Designing a minibinder for ApaG

The target is protein ApaG from Alphaproteobacteria: MRSARSSSYKAGMSQNPVPPRLAADPEAALADAMEAAPRYEAITDDVTVVVRVFWLEDQSQPDEHHHAWAYHIRIENGGSETIQLLSRYWAITDGRGKTDHVHGDGVIGEQPVLAAGESFEYTSGVALPTPCGFMQGCYHMINPSSGARFEIAIPLFSLDSPHRLGLIH

Starting binder: MSEEKKKELEKKIEEFRKFAKENGIDGKVFYEEEDGKAGQLIFRRKSDEKVIEKLRVMMIAILALFPFSFI

Here is the predicted structure of the unmutated complex.
């Protein structure tokens, strides 16, 4: 059933009526999905964290309780001093209200140093046993010249999918 | 992951690395199939917004091919 899933997205968040893998121009369809993706922002001490969230239909098996999303994060140093990301914390809550906590050094094996005006971007993913949930957290930072440590907020963002209504039914 | 998906994933990773390098952007891809960890991308900001936007699309396309189980 080549495109049967696309017809089930009437109540979904996506503005993409054809999955990118089935589109005549998959890269253009993915770019459109990026532009339409939900965007969340938090600012802490002139440091901006922007999150965009993407439902991954082809990586998900809802009938087997596996729902996957990608998220893209940009961290921009709008301040005047150099900062460095040391570690991350996530609180990940599924649709049943169960919260898992993740602590880790860096992001993707990196502890980026951002001079004034610099930014860093990365993409990662998450899976839930439920068709919806949310994530929130913070990054632990240091000012390398002063040694001062501080946290910057990661905005709470929703993990929504077109299969939430099906499970409620 | 199927051999076909692995081959497609490797091709997209190579395209991403080549494009980033040609434009002076530090880009990385991490993938550990045996540990079940999701692939992740890191790069530093460049001034050319059009280049960055294309890299973002490539990053999502790469991630969409990973068998993701990491939180």
């Amino acid at each position: 059933m080549r495109s049967a899933r696309s017809s089930s997205y009437k109540a979904g968040m996506s503005q993409n009526p054809v999955p990118p893998r089935l589109a005549a121009d998959p890269e253009a369809a993915l770019a459109d999905a990026m532009e339409a993706a939900p965007r969340y922002e938090a600012i802490t001490d002139d440091v901006t964290v922007v999150v965009r969230v993407f439902w991954l239909e082809d990586q998900s098996q809802p009938d087997e309780h596996h729902h996957a999303w990608a998220y893209h994060i940009r961290i921009e140093n709008g301040g005047s001093e150099t900062i460095q990301l040391l570690s991350r914390y996530w609180a990940i809550t599924d649709g049943r209200g169960k919260t898992d906590h993740v602590h880790g050094d860096g992001v993707i094996g990196e502890q980026p140093v951002l001079a004034a005006g610099e930014s860093f971007e990365y993409t990662s993913g998450v899976a839930l046993p439920t068709p919806c949930g949310f994530m929130q957290g913070c990054y632990h930072m240091i000012n390398p010249s002063s040694g001062a440590r501080f946290e910057i907020a990661i905005p709470l963002f929703s993990l929504d999918s077109p299969h939430r209504l099906g499970l409620i039914h | 992951m199927s051999e076909e998906k692995k081959k497609e994933l490797e091709k997209k990773i190579e395209e991403f690395r080549k494009f980033a390098k040609e434009n002076g952007i530090d880009g990385k891809v991490f993938y550990e199939e045996e540990d079940g960890k999701a692939g992740q991308l890191i790069f530093r900001r460049k001034s050319d917004e059009k280049v960055i936007e294309k890299l973002r699309v490539m990053m999502i396309a790469i991630l969409a091919l990973f068998p993701f189980s990491f939180i």

All structures and binding outcomes here come from computation, not from experimental measurement.

Step 1. What do G39→A + A61→F, in the binder's second strand and second helix, do to the starting design?

Prediction: Computed binding is unchanged. A39 forms a backbone hydrogen bond with target T123, and F61 rests on target P26 and L30, but without net benefit. The starting design remains the parent, the best so far.

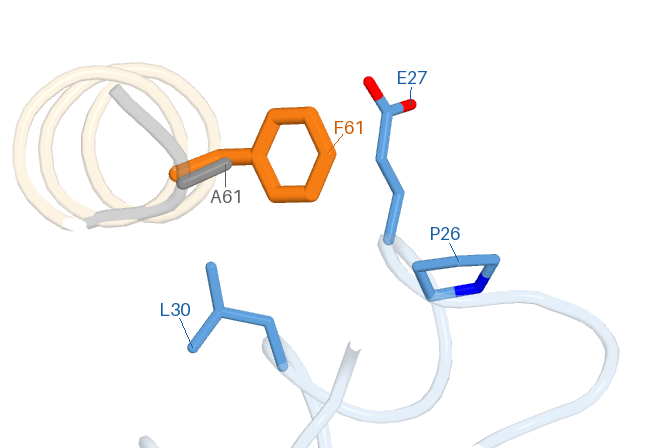
A61→F near target P26, E27 and L30, with the old side chain gray, the new one orange and target residues blue. These views use one predicted model apiece and draw its polar contacts as dashes; the description keeps to bonds found in a majority of the models.

Step 2. How does I60→V, in the second helix, fare?

Prediction: The predicted effect is neutral, so the parent stays. The shorter valine loses target L30 but keeps M34 and F54, suggesting that this hydrophobic patch tolerates a slightly smaller partner.

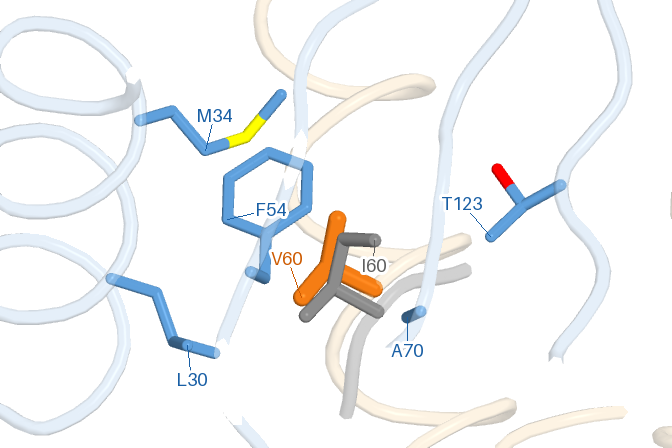
I60→V with target L30, M34, F54, A70 and T123.

Step 3. What follows from Q40→M + F66→L, in the second strand and the final loop?

Prediction: The variant ties with the parent by the score and is dropped. M40 gains a backbone hydrogen bond with target T123, while L66 keeps phenylalanine's backbone bond to target Q59.

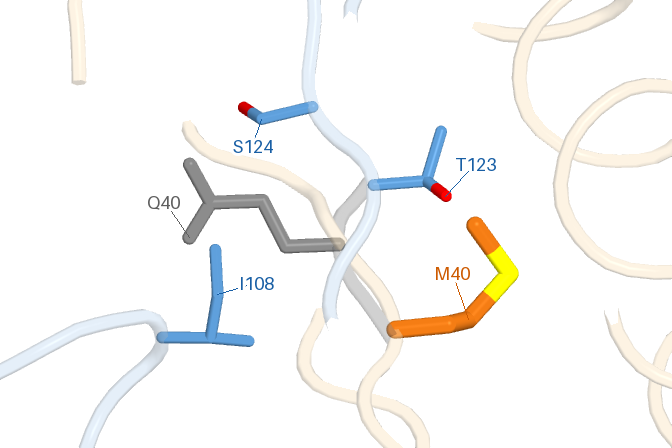
Q40→M with target I108, T123 and S124.

Step 4. And Q40→M alone?

Prediction: Predicted binding again matches the parent, which stays. The backbone bond to target T123 reappears, so F66→L probably made little difference either.

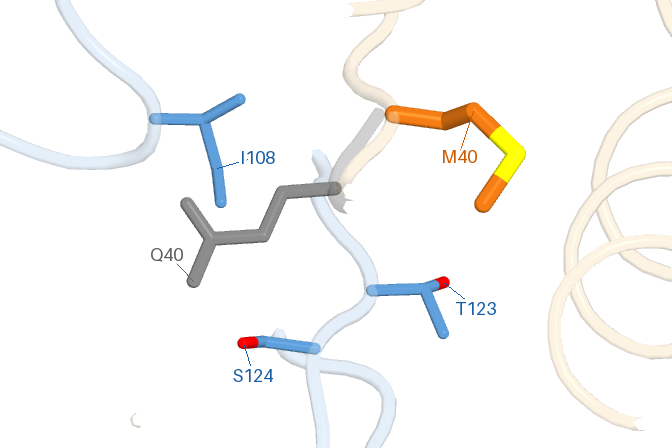
Q40→M alone, beside target I108, T123 and S124.

Step 5. What does R56→L do in the second helix?

Prediction: It is expected neither to help nor to hurt, and is not kept. Arginine forms a salt bridge with target E121 but lies near the positive R74. Leucine sheds both and contacts target M34 and H72, so gains and losses may cancel.

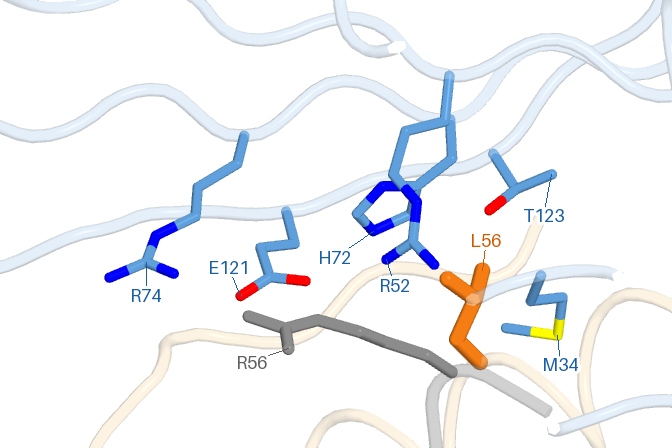
R56→L with target M34, R52, H72, R74, E121 and T123.

Step 6. How does F43→Q + M59→K, in the second strand and second helix, compare?

Prediction: Predicted binding is weaker, and the parent stays. F43 grazed target F120, and M59 lay against target Y122 and T123. The variant cannot be reliably placed, perhaps because these surfaces disfavor polar replacements.

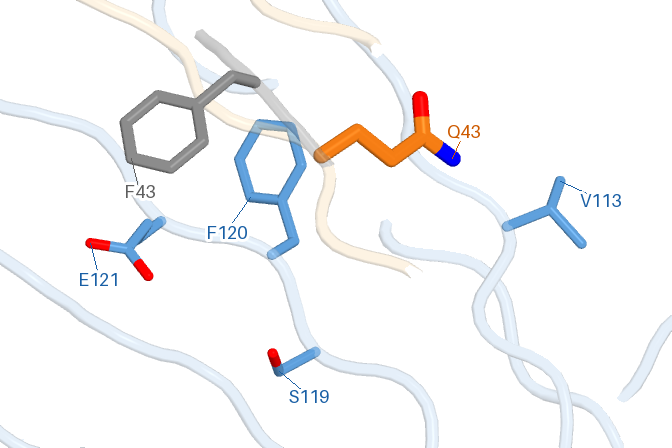
F43→Q with target V113, S119, F120 and E121.

Step 7. What about R45→M + A64→M, just past the second strand and at the end of the second helix?

Prediction: The predicted effect is neutral, and neither is kept. M45 only brushes target S119. M64 skims target L30, L56, D58 and Q59, while the backbone bond to Q59 shifts from binder position 64 to 63.

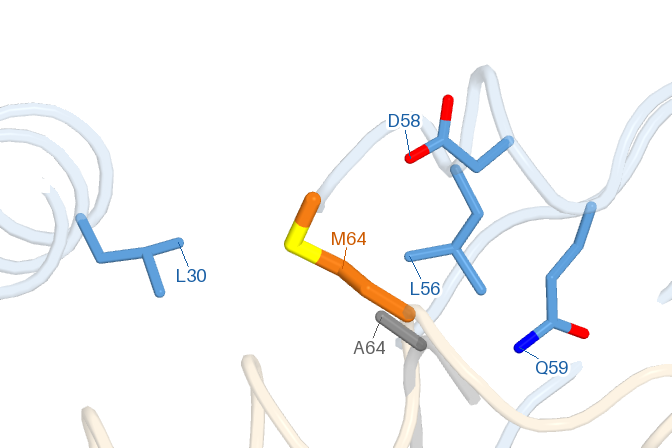
A64→M with target L30, L56, D58 and Q59.

Step 8. What comes of F30→N + I60→E, in the first strand and second helix?

Prediction: The pair is expected to hurt and is discarded. F30 covered target I108, and I60 sat among target L30, M34 and F54. No dependable binding arrangement emerges. Burying a charge in that patch is plausibly costly, though either mutation could be responsible.

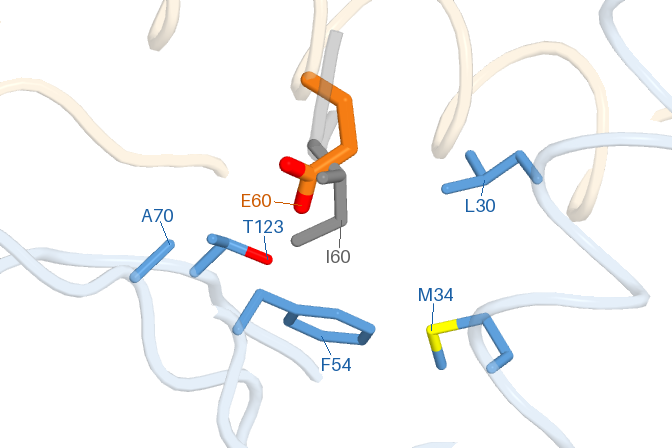
I60→E with target L30, M34, F54, A70 and T123.

Step 9. How does Q40→K + I42→K, both in the second strand, turn out?

Prediction: It is inferior by the score, so the parent stays. The original residues lightly touched target T123, F120 and E121. The variant's position is too uncertain for contacts to explain the loss.

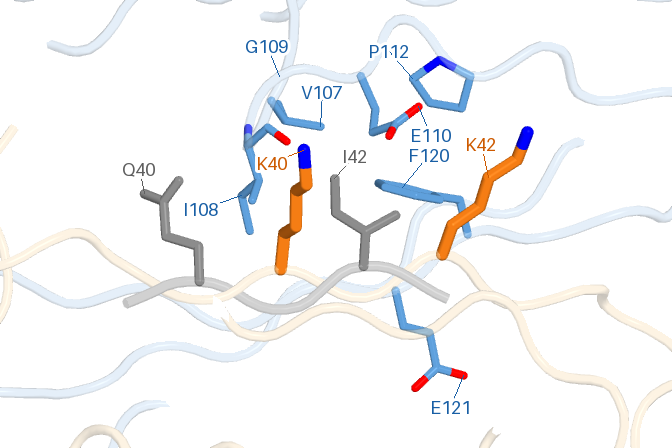
Q40→K + I42→K laid onto the parent's pose, with target V107, I108, G109, E110, P112, F120 and E121.

Step 10. What does R44→Y, in the second strand, do?

Prediction: Predicted binding is much stronger, and this becomes the parent. Arginine merely grazed target S119 and F120. Tyrosine lies against target S119 and E121, hydrogen-bonds to R74 and E121, and pairs backbones with S119. An uncharged ring with a hydroxyl probably suits this spot, where opposite charges sit together.

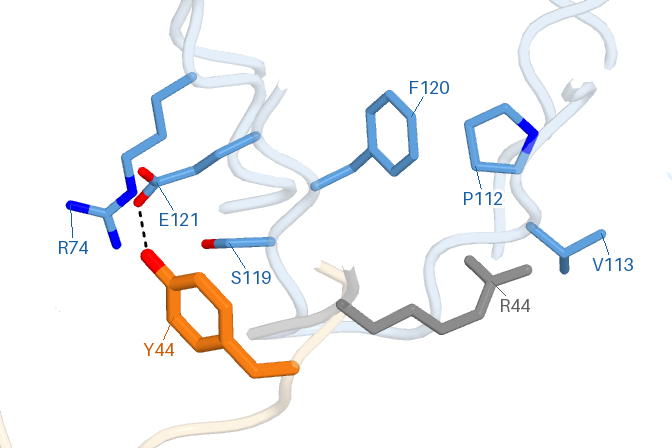
R44→Y with target R74, P112, V113, S119, F120 and E121.

Step 11. How does R56→Q + F66→N, in the second helix and final loop, fare?

Prediction: The predicted effect is negative, and both are dropped. Q56 trades the salt bridge to target E121 for a hydrogen bond, N66 keeps the backbone bond to target Q59, and binder K28 leaves target E110. Leucine lost that bridge harmlessly in an earlier parent, so the cause is unclear.

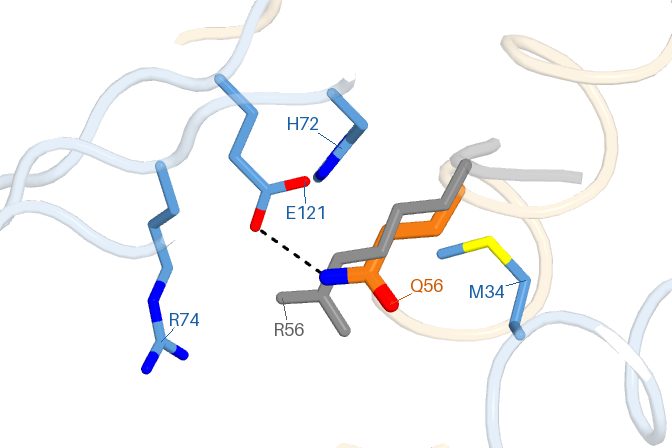
R56→Q with target M34, H72, R74 and E121.

Step 12. What follows from I52→Y, in the second helix?

Prediction: Predicted binding is weaker, so the parent stays. Either residue only brushes target E121, but binder Q40 loses its backbone bonds with target T123, and binder L41 leaves target Y122. The bulky ring may disturb the strand pairing indirectly.

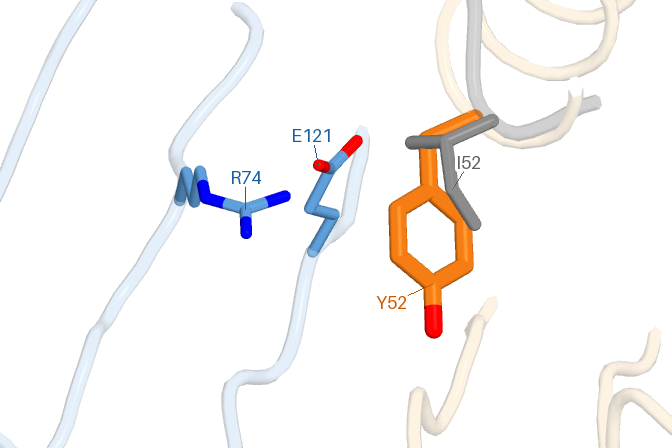
I52→Y with target R74 and E121.

Step 13. What about L41→A + F70→V, in the second strand and final loop?

Prediction: The pair is superior by the score and is carried forward. A41 keeps target F120 and Y122 but gives up I108 and E110. V70 settles against target G125, which phenylalanine only skimmed. The loop may fit better, but neither mutation is tested alone.

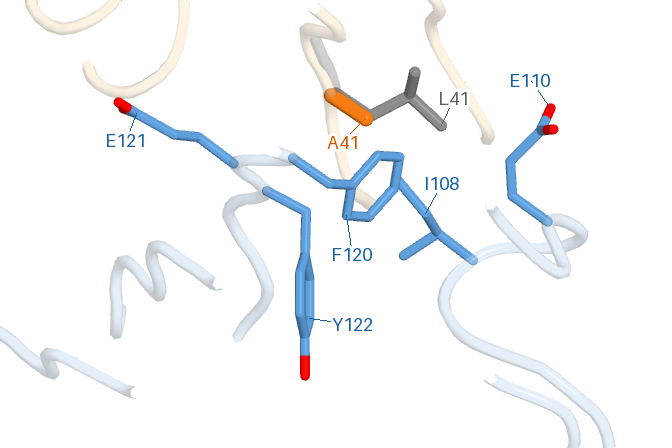
L41→A with target I108, E110, F120, E121 and Y122.

Step 14. How does F30→D + I52→E, in the first strand and second helix, compare?

Prediction: It is expected to hurt and is not kept. D30 retains little of phenylalanine's contact with target I108. E52 gains a salt bridge to target R74 but approaches the negative E121. Lost packing and repulsion may outweigh the bridge.

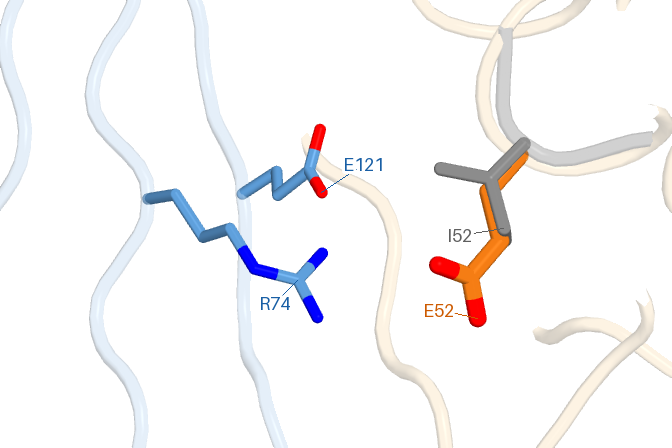
I52→E with target R74 and E121.

Step 15. What comes of A38→L + M59→T, in the second strand and second helix?

Prediction: Predicted binding is much weaker, and the parent stays. T59 hydrogen-bonds to target T123, but binder Q40 loses two bonds to that residue, L38 lacks alanine's backbone bond to target S124, and binder A41 leaves target Y122. The strand seems to be displaced.

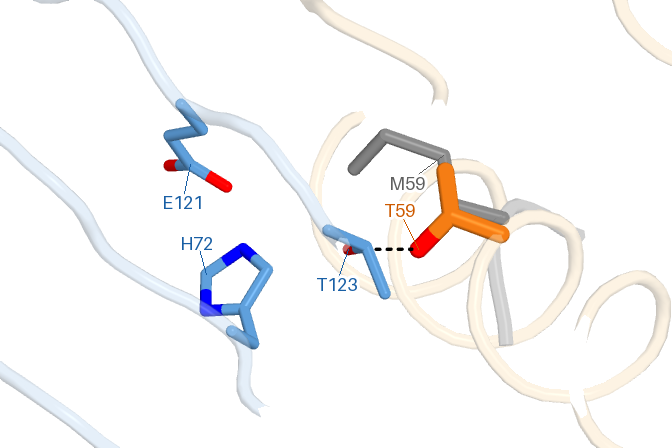
M59→T with target H72, E121 and T123.

Step 16. What does Y44→D + S69→F, in the second strand and final loop, do?

Prediction: The predicted effect is negative, so both are dropped. D44 keeps the backbone pairing with target S119 and forms a salt bridge with R74, but replaces tyrosine's packing and hydrogen bond at E121 with a like-charge encounter. F69 reaches target L56 and G125, apparently without compensating.

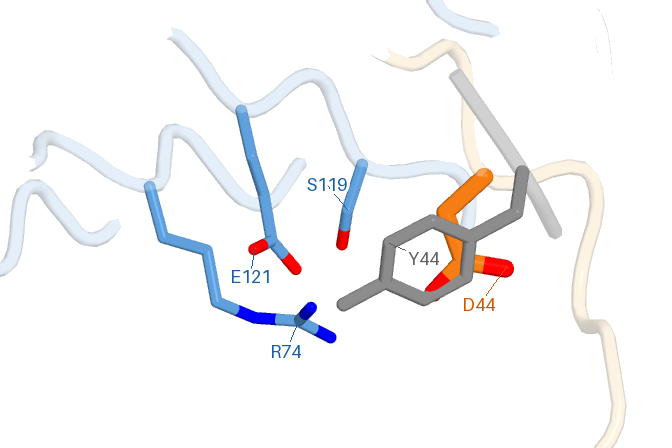
Y44→D with target R74, S119 and E121.

Step 17. How does Q40→T + I71→Q, in the second strand and at the C-terminus, turn out?

Prediction: It is expected to help and becomes the parent. T40 preserves glutamine's hydrogen bonds with target T123, and threonine generally favors strands. Q71 gains a backbone bond to target W90, where isoleucine had no lasting contact. Either could contribute.

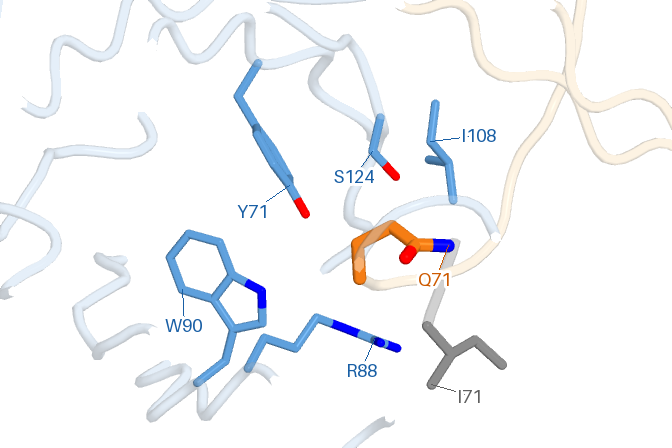
I71→Q with target Y71, R88, W90, I108 and S124, the old binder laid onto the new pose.

Step 18. What follows from A41→H + L63→Q, in the second strand and second helix?

Prediction: Predicted binding is stronger, and both are kept. H41 adds target I108 and E110 to F120 and Y122, although leucine also reached all four, so coverage alone is an unlikely explanation. Q63 loses a backbone bond to target Q59 but keeps leucine's packing on A70, T123 and S124, and hydrogen-bonds to the last two. Binder S69, V70 and Q71 also gain hydrogen bonds.

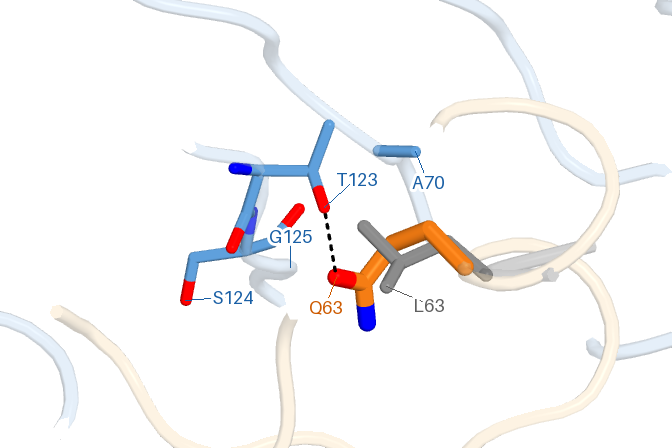
L63→Q with target A70, T123, S124 and G125.

The best design carries Q40→T + L41→H + R44→Y + L63→Q + F70→V + I71→Q, and its predicted binding is much stronger than the starting design's: MSEEKKKELEKKIEEFRKFAKENGIDGKVFYEEEDGKAGTHIFYRKSDEKVIEKLRVMMIAIQALFPFSVQ

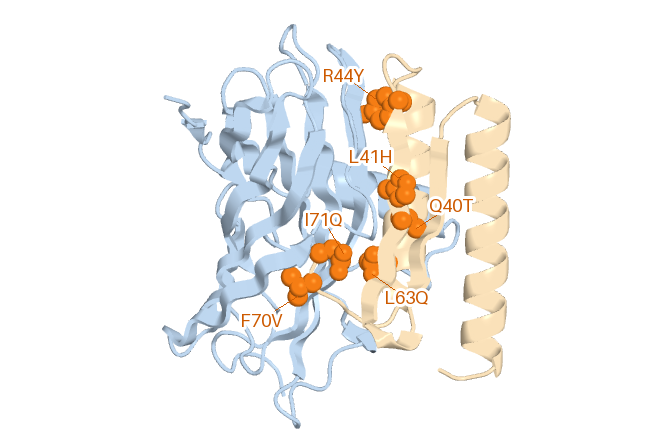
The final complex, with the target pale blue, the binder pale orange and side chains changed from the start as orange spheres.

The predictions favor a binder strand that pairs with target S119 to T123 through binder T40, I42 and Y44. Tyrosine at 44 has the clearest support, since it alone gives a large predicted gain. Between these, rings at 41 and 43 cover target F120.

On the helix, the predictions favor nonpolar residues at binder 57, 59 and 60, facing target L30, F54 and Y122, and a glutamine at 63 that both packs and hydrogen-bonds. Binder F30 covers target I108, while a compact V70 and polar Q71 hold the tail near target W90. These preferences are less certain, as they rest on paired mutations or contacts alone.

The predictions argue against tyrosine at binder 52 and, from paired mutations, against polar or charged replacements at 30, 43, 59 and 60, lysines at 40 and 42, and acids beside target E121, even when they reach R74.